# Side-chain replacements in a minibinder against a HutD family protein

The starting design is a 67-residue minibinder that rests its fourth strand and its helix against a HutD family protein from Alphaproteobacteria. All structures and binding effects described here are computed, not measured.

Target: MMTTLHLPAQGYTTLPWKNGSGSTDEIWLWPPDATREAFSIRISRAPITTRGVFSSFPGADRAITLIEGQGLALEFDEIRQELAPLAPFLFDTGRAPIGDPLAGPVRVFNVMAKRAEWRLTGAALAAPGTAFAADLSVIFALEPQGITTATGRFDLAAQDTLVTPEAGQVEGRALIVSLARAV

Starting design: MKIFTVKVSDNFFLLVIELEKEIIVYVVDKNGEILKRFTEKAKLGDKKKLEKFIKFVTEYVNNFLDR

A model of the two together, with the target as the first chain:
Amino acid sequence: MMTTLHLPAQGYTTLPWKNGSGSTDEIWLWPPDATREAFSIRISRAPITTRGVFSSFPGADRAITLIEGQGLALEFDEIRQELAPLAPFLFDTGRAPIGDPLAGPVRVFNVMAKRAEWRLTGAALAAPGTAFAADLSVIFALEPQGITTATGRFDLAAQDTLVTPEAGQVEGRALIVSLARAV
Amino acid sequence: MKIFTVKVSDNFFLLVIELEKEIIVYVVDKNGEILKRFTEKAKLGDKKKLEKFIKFVTEYVNNFLDR
Repeated sequence: MMTTLHLPAQGYTTLPWKNGSGSTDEIWLWPPDATREAFSIRISRAPITTRGVFSSFPGADRAITLIEGQGLALEFDEIRQELAPLAPFLFDTGRAPIGDPLAGPVRVFNVMAKRAEWRLTGAALAAPGTAFAADLSVIFALEPQGITTATGRFDLAAQDTLVTPEAGQVEGRALIVSLARAV
Repeated sequence: MKIFTVKVSDNFFLLVIELEKEIIVYVVDKNGEILKRFTEKAKLGDKKKLEKFIKFVTEYVNNFLDR
């Protein structure tokens, strides 16, 4: 049974990419024995500094949000979607789009989930006071704040993550990504 | 320039704009609000690209918006 987890940004594990051209901050892998290649849920934060192809994760959907920088284009073959800051975008991450920073380096927050076990039901920028309830909620704090659930109050620093099966409420601006069990 | 719409569901339609060197597809809700904007480089009259692009955006709406 999953419990509420406060994942401080100071504790994120930074792992270099195999091609050496960047790194990823691994925030959370589920289940506990998952790897970044074989997971049910993967939460990460990463810079994107140059145009390049994303890794493919067959069978997974991704919620991607631009948390730093001015803009990022995603290209699915020749079809282009431009992401604005703090506007989450969901997609089939088995497709491996090209990411293209529009005006200098960006940083993205990613939640990936394998469709066999989890469905990404929503992703949004939440205003202070927003309530949340889902089979699992992933909350990324955009500013220092408290988040209240049935089991208590959690004090998050900016860019900390809370993963919780509980209903609750954010006190400040946050990204909230909602998941439902697939079956 | 060619402009037309494609109904996806009771809740969403696509506004398709074919220009000389690109196609623009807007996802529009039943209230007339534009929710997403996709573009693709294409020559005017490229039916194969147009059909694939409309299919891509229709599938996107069904998978992530109209749930």

The binder's strand pairs with a target strand through a backbone hydrogen bond between binder T39 and target R80. On either side, binder K36, F38 and E40 together cover target E78, I79, Q81 and F89.

On the binder's helix, K49 forms a salt bridge with target E78, while F53, F56, Y60 and F64 make an aromatic row running from target I79 and F76 to target F89, L90 and F91. At the chain's end, binder R67 reaches the backbone of target L120.

Each mutant is built on, and compared with, the best design so far, called the incumbent. Replacements always refer to the binder.

## K41R, F56S and F64Y

Binder K41, on the strand, grazes target E78. On the helix, F56 lies against target F76, I79 and R95, and F64 against target D61, L90, F91 and D92.

Relative to the incumbent, this mutant is predicted to bind far worse. It cannot be placed reliably on the target, so its contacts are unknown. Serine removes a large hydrophobic ring and tyrosine adds a hydroxyl that may be hard to bury; either could be responsible.

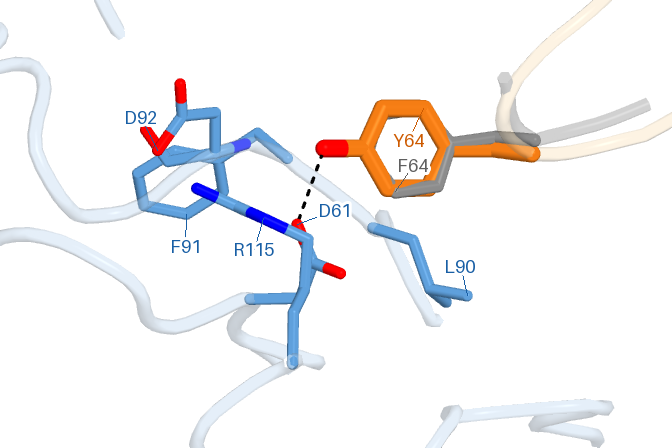
F64Y, with the old side chain gray, the new one orange, and target D61, L90, F91, D92 and R115 blue. Throughout, dashed lines are the polar contacts of just the one model drawn; a bond that most other predictions lack is treated as absent in the text.

## F38K, E40D and F56Y

Binder F38 touches target I79, Q81 and F89, and binder E40 sits beside target E78 and I79. Binder F56 covers the patch around target F76.

The combination is likely a large setback for modelled binding, and no dependable arrangement emerges. A charged lysine among hydrophobic neighbours is a plausible cause, though the shorter acid and extra hydroxyl may contribute.

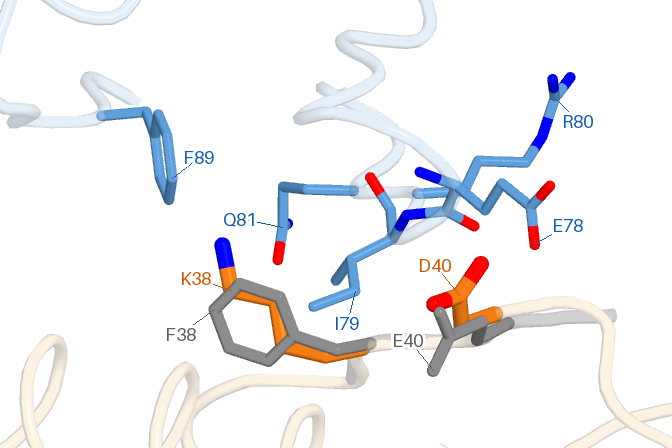
F38K and E40D, overlaid on the earlier pose, with target E78, I79, R80, Q81 and F89.

## T39R, K49H and F56V

Binder T39 pairs with target R80, binder K49 bridges to target E78, and binder F56 meets target F76, I79 and R95.

In the prediction, these replacements appear highly detrimental to binding, leaving the binder's position uncertain. Valine has less reach than phenylalanine, and mostly neutral histidine is a poor salt-bridge partner, but their effects cannot be separated from that of T39R.

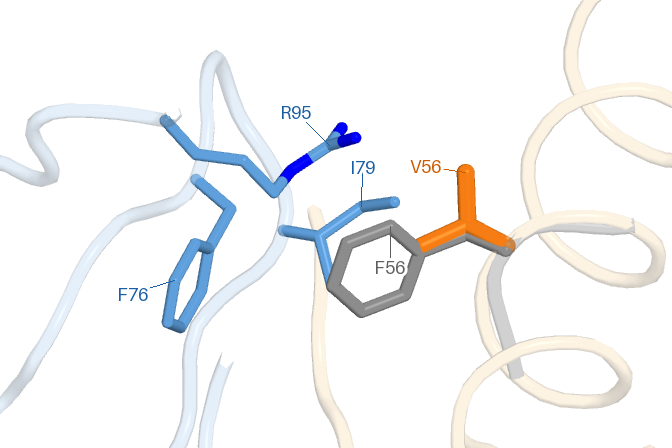
F56V, overlaid on the earlier pose, with target F76, I79 and R95.

## F38V, E40K and R67S

Strand residues F38 and E40 both contact target I79. The binder's terminal R67 hydrogen-bonds to target L120 while lying near the similarly charged target R119.

With these replacements, the binder is expected to bind much less tightly. No trustworthy pose is found. Removing charge repulsion sounds helpful, but any benefit may be outweighed by losing the ring or the terminal hydrogen bond.

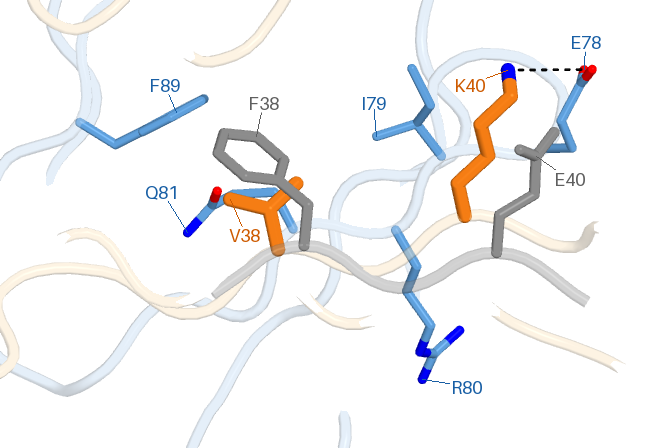
F38V and E40K beside target E78, I79, R80, Q81 and F89.

## R37T

Binder R37, on the pairing strand, only brushes target R80 and Q81.

When binding is computed, R37T helps, and this mutant becomes the incumbent. Threonine makes no consistent contact itself, but its neighbours shift: binder T39 and E40 gain hydrogen bonds to target Q81 and R80, respectively, while binder F38 loses its packing. Threonine favors strand geometry, which may help the strands pair.

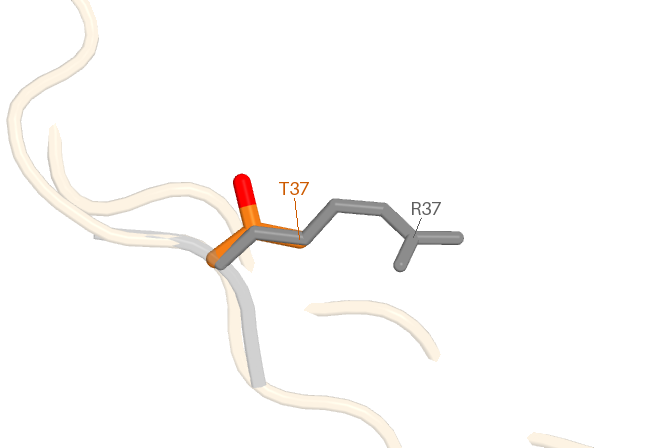
R37T, with the old binder overlaid on the new pose and no target residue near enough to draw.

## K36Q and Y60W

In the incumbent, strand residue K36 lightly touches target P88, and helix residue Y60 rests on target L90.

Compared with the incumbent, the mutant is predicted to bind about the same, and it is not kept. Binder Q36 hydrogen-bonds to target Q81 and contacts target F89. Binder W60 also meets that ring and hydrogen-bonds to the backbone of target L90. These new contacts bring no evident net gain.

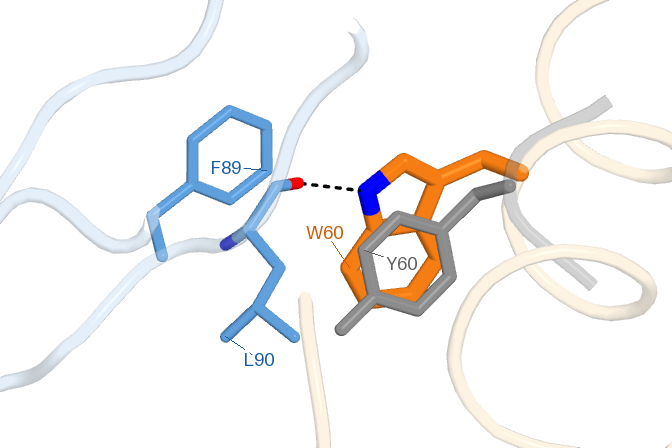
Y60W beside target F89 and L90.

## F13K, F53I and Y60W

Binder F13, on the second strand, has no lasting contact with the target. On the helix, F53 touches target I79 and Y60 touches target L90.

This set is likely a large improvement in predicted binding, and all three replacements are carried forward. Binder K13 stays off the interface, I53 keeps the contact with target I79, and W60 again engages target F89 and L90. The binder's strand readjusts, with K36 regaining target F89, F38 regaining target I79, and T37 making a backbone hydrogen bond to target Q81, while the bonds gained with R37T disappear.

Isoleucine may fit more compactly, lysine may suit solvent, and tryptophan combines a broad ring with a hydrogen-bond donor. None earns sole credit, particularly as Y60W brings no gain alongside K36Q.

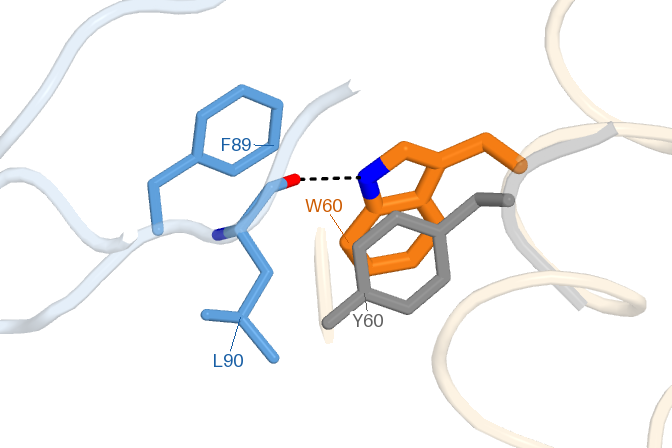
Y60W in this mutant, with target F89 and L90.

## K52M and E59D

On the helix, K52 forms a salt bridge and a backbone hydrogen bond with target D77 and also touches target I79. Binder E59 skims target R95.

The pair appears strongly detrimental to computed binding. Binder M52 lies against target E78 and I79, D59 makes no regular contact, and the strand contacts rearrange again. Methionine can replace neither polar link to target D77, a likely cost, although aspartate may also destabilize the helix.

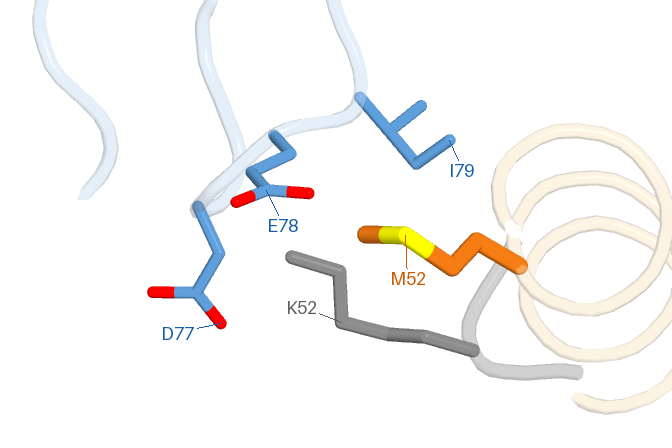
K52M beside target D77, E78 and I79.

## I53W and F64S

These helix residues sit far apart, I53 on target I79 and F64 on target D61, L90 and F91.

With both replaced, the binder is expected to hold far less tightly, and its placement is unresolved. Tryptophan may crowd one end of the interface while serine leaves hydrophobic surface uncovered at the other.

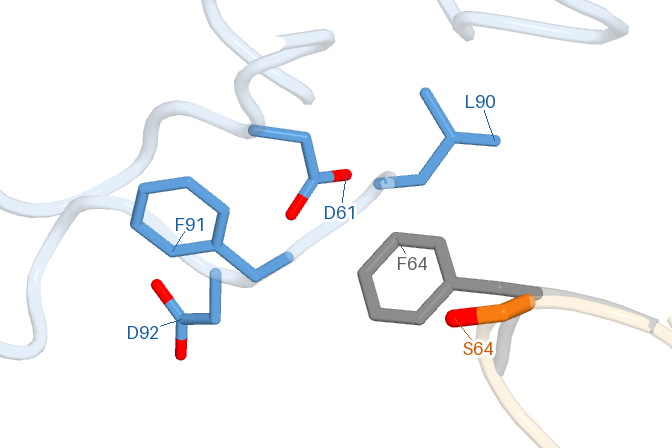
F64S, overlaid on the earlier pose, with target D61, L90, F91 and D92.

## K36R and T37R

On the strand, K36 leans on target F89, and T37 has its backbone hydrogen bond to target Q81.

Evaluated computationally, the pair neither helps nor hurts binding appreciably, so the incumbent stays. Binder R36 keeps target F89 and hydrogen-bonds to the backbone of target P88, while binder R37 makes only glancing contact. The new bond may offset undoing R37T, or threonine may matter less in this background.

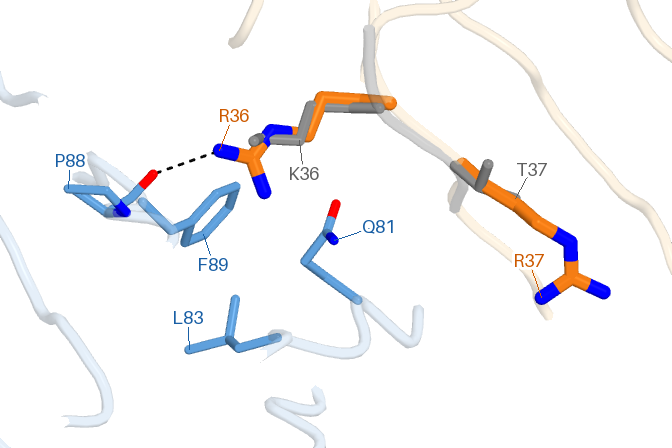
K36R and T37R beside target Q81, L83, P88 and F89.

## E40F, K52N and F64I

Binder E40 contacts target E78 and I79, binder K52 holds target D77, and binder F64 covers target D61, L90 and F91.

Relative to the incumbent, the prediction is much weaker binding, with no credible pose to inspect. Asparagine lacks lysine's charge and reach, isoleucine lacks a flat ring, and phenylalanine may be too bulky at position 40. Any of these could contribute.

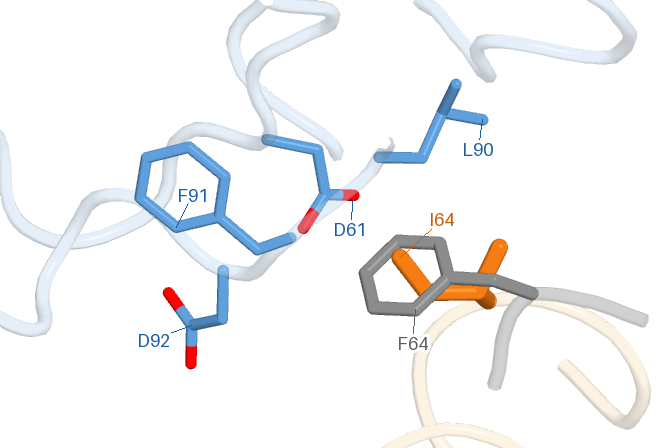
F64I beside target D61, L90, F91 and D92.

## E40L and N62R

Strand residue E40 touches target I79 and holds its negative charge close to target E78. Helix residue N62 has no persistent target contact.

The pair is likely an improvement in modelled binding and becomes the incumbent. Binder L40 still contacts target E78 and I79, binder R62 stays off the interface, and binder K52 slips off target I79. Leucine plausibly keeps the packing while removing repulsion, though arginine could help indirectly by favoring the helix.

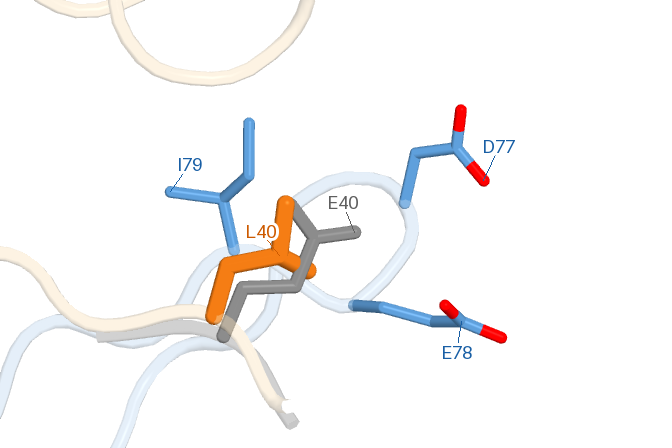
E40L beside target D77, E78 and I79.

## F56E

Binder F56, midway along the helix, nestles against target F76, I79 and R95.

F56E appears severely detrimental to predicted binding. Glutamate keeps target I79 and gains a salt bridge to target R95, but loses target F76 and brings like charge near target D77, whose salt bridge with binder K52 disappears. The new ion pair apparently cannot repay the lost ring and disturbed charges.

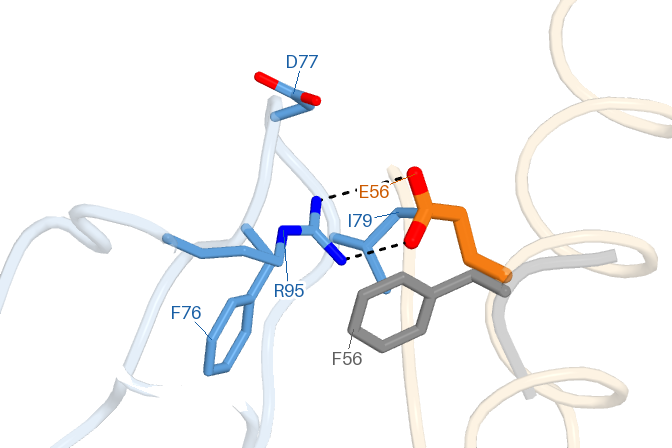
F56E beside target F76, D77, I79 and R95.

## L40A, W60L and R67K

Binder L40 covers target E78 and I79, binder W60 engages target F89 and L90, and binder R67 bonds to the backbone of target L120.

With these smaller side chains, the binder is expected to bind less tightly. Alanine scarcely reaches target E78, leucine keeps target F89 but loses the hydrogen bond, and lysine finds no stable partner. Binder T37 and K52 also lose hydrogen bonds, so the cost may be spread across several sites.

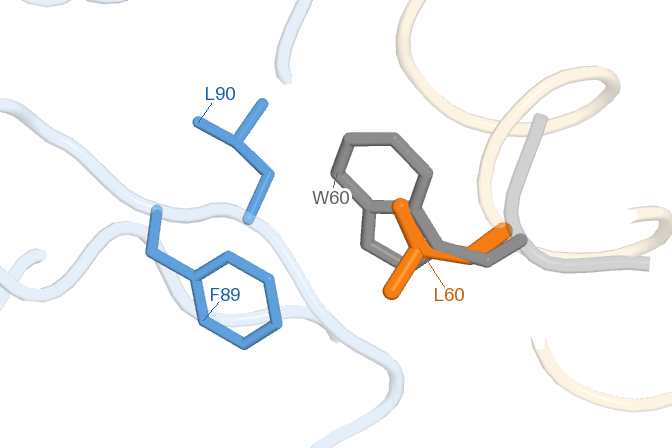
W60L beside target F89 and L90.

## F38H

Binder F38 extends from the strand over target I79, Q81 and F89.

When binding is modelled, F38H hurts it greatly. Histidine keeps target I79 and hydrogen-bonds to target Q81, but loses target F89, and binder T37 loses its backbone bond. The site seems to need a larger, more hydrophobic ring.

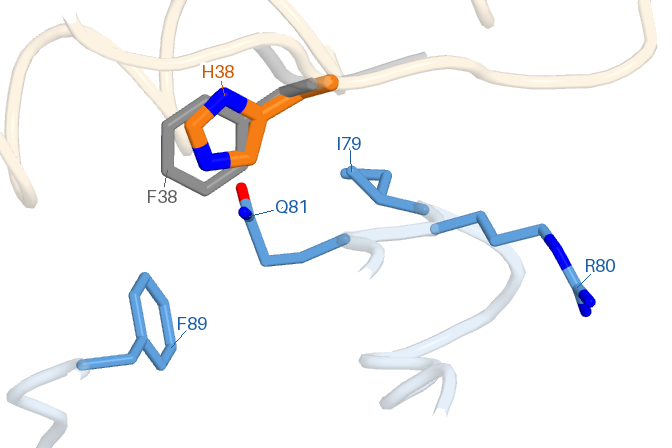
F38H beside target I79, R80, Q81 and F89.

## F64N

Binder F64, late in the helix, sits against target D61, L90 and F91.

Relative to the incumbent, F64N is predicted to bind worse. Asparagine retains only target L90, probably because it is too small and polar to cover the patch.

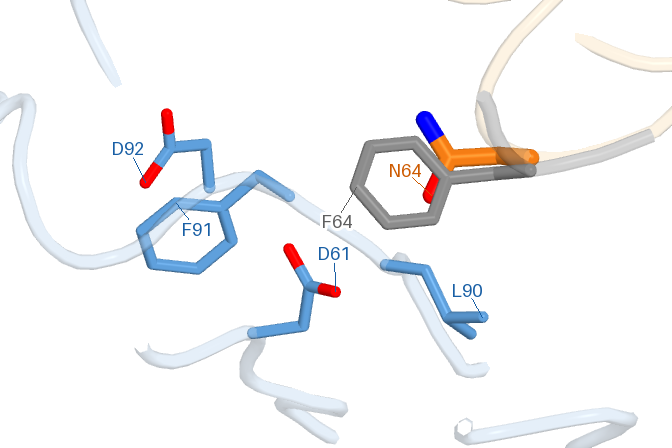
F64N beside target D61, L90, F91 and D92.

## The resulting design

The best design overall is the incumbent made by E40L and N62R, which also carries F13K, R37T, F53I and Y60W. It is predicted to bind far better than the start, and its interface is modelled with confidence.

Final design: MKIFTVKVSDNFKLLVIELEKEIIVYVVDKNGEILKTFTLKAKLGDKKKLEKIIKFVTEWVRNFLDR

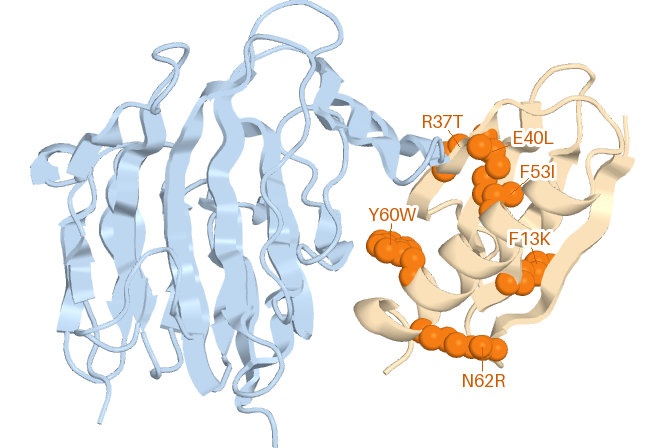
The final complex, with the target pale blue, the binder pale orange and side chains that differ from the start as orange spheres.

## What this target wants

The predictions favor a binder strand paired with target R80, beside a helix that helps cover target F76, I79 and F89 through F91. The clearest preference is for phenylalanine at binder positions 38, 56 and 64. A single polar replacement at each weakens predicted binding, even where it adds a hydrogen bond or salt bridge.

Less directly, combined replacements support binder leucine 40 and isoleucine 53 against target I79, and binder tryptophan 60 against target F89 and the L90 backbone. The favored designs keep binder lysines 49 and 52 opposite target E78 and D77, and binder arginine 67 near the target L120 backbone. Threonine at binder position 37 helps in at least one background, while position 36 seems to tolerate other long polar side chains.

The predictions argue against shrinking the three phenylalanines or making them polar, removing the positive charge facing target D77, and placing acidic side chains beside target D77 and E78.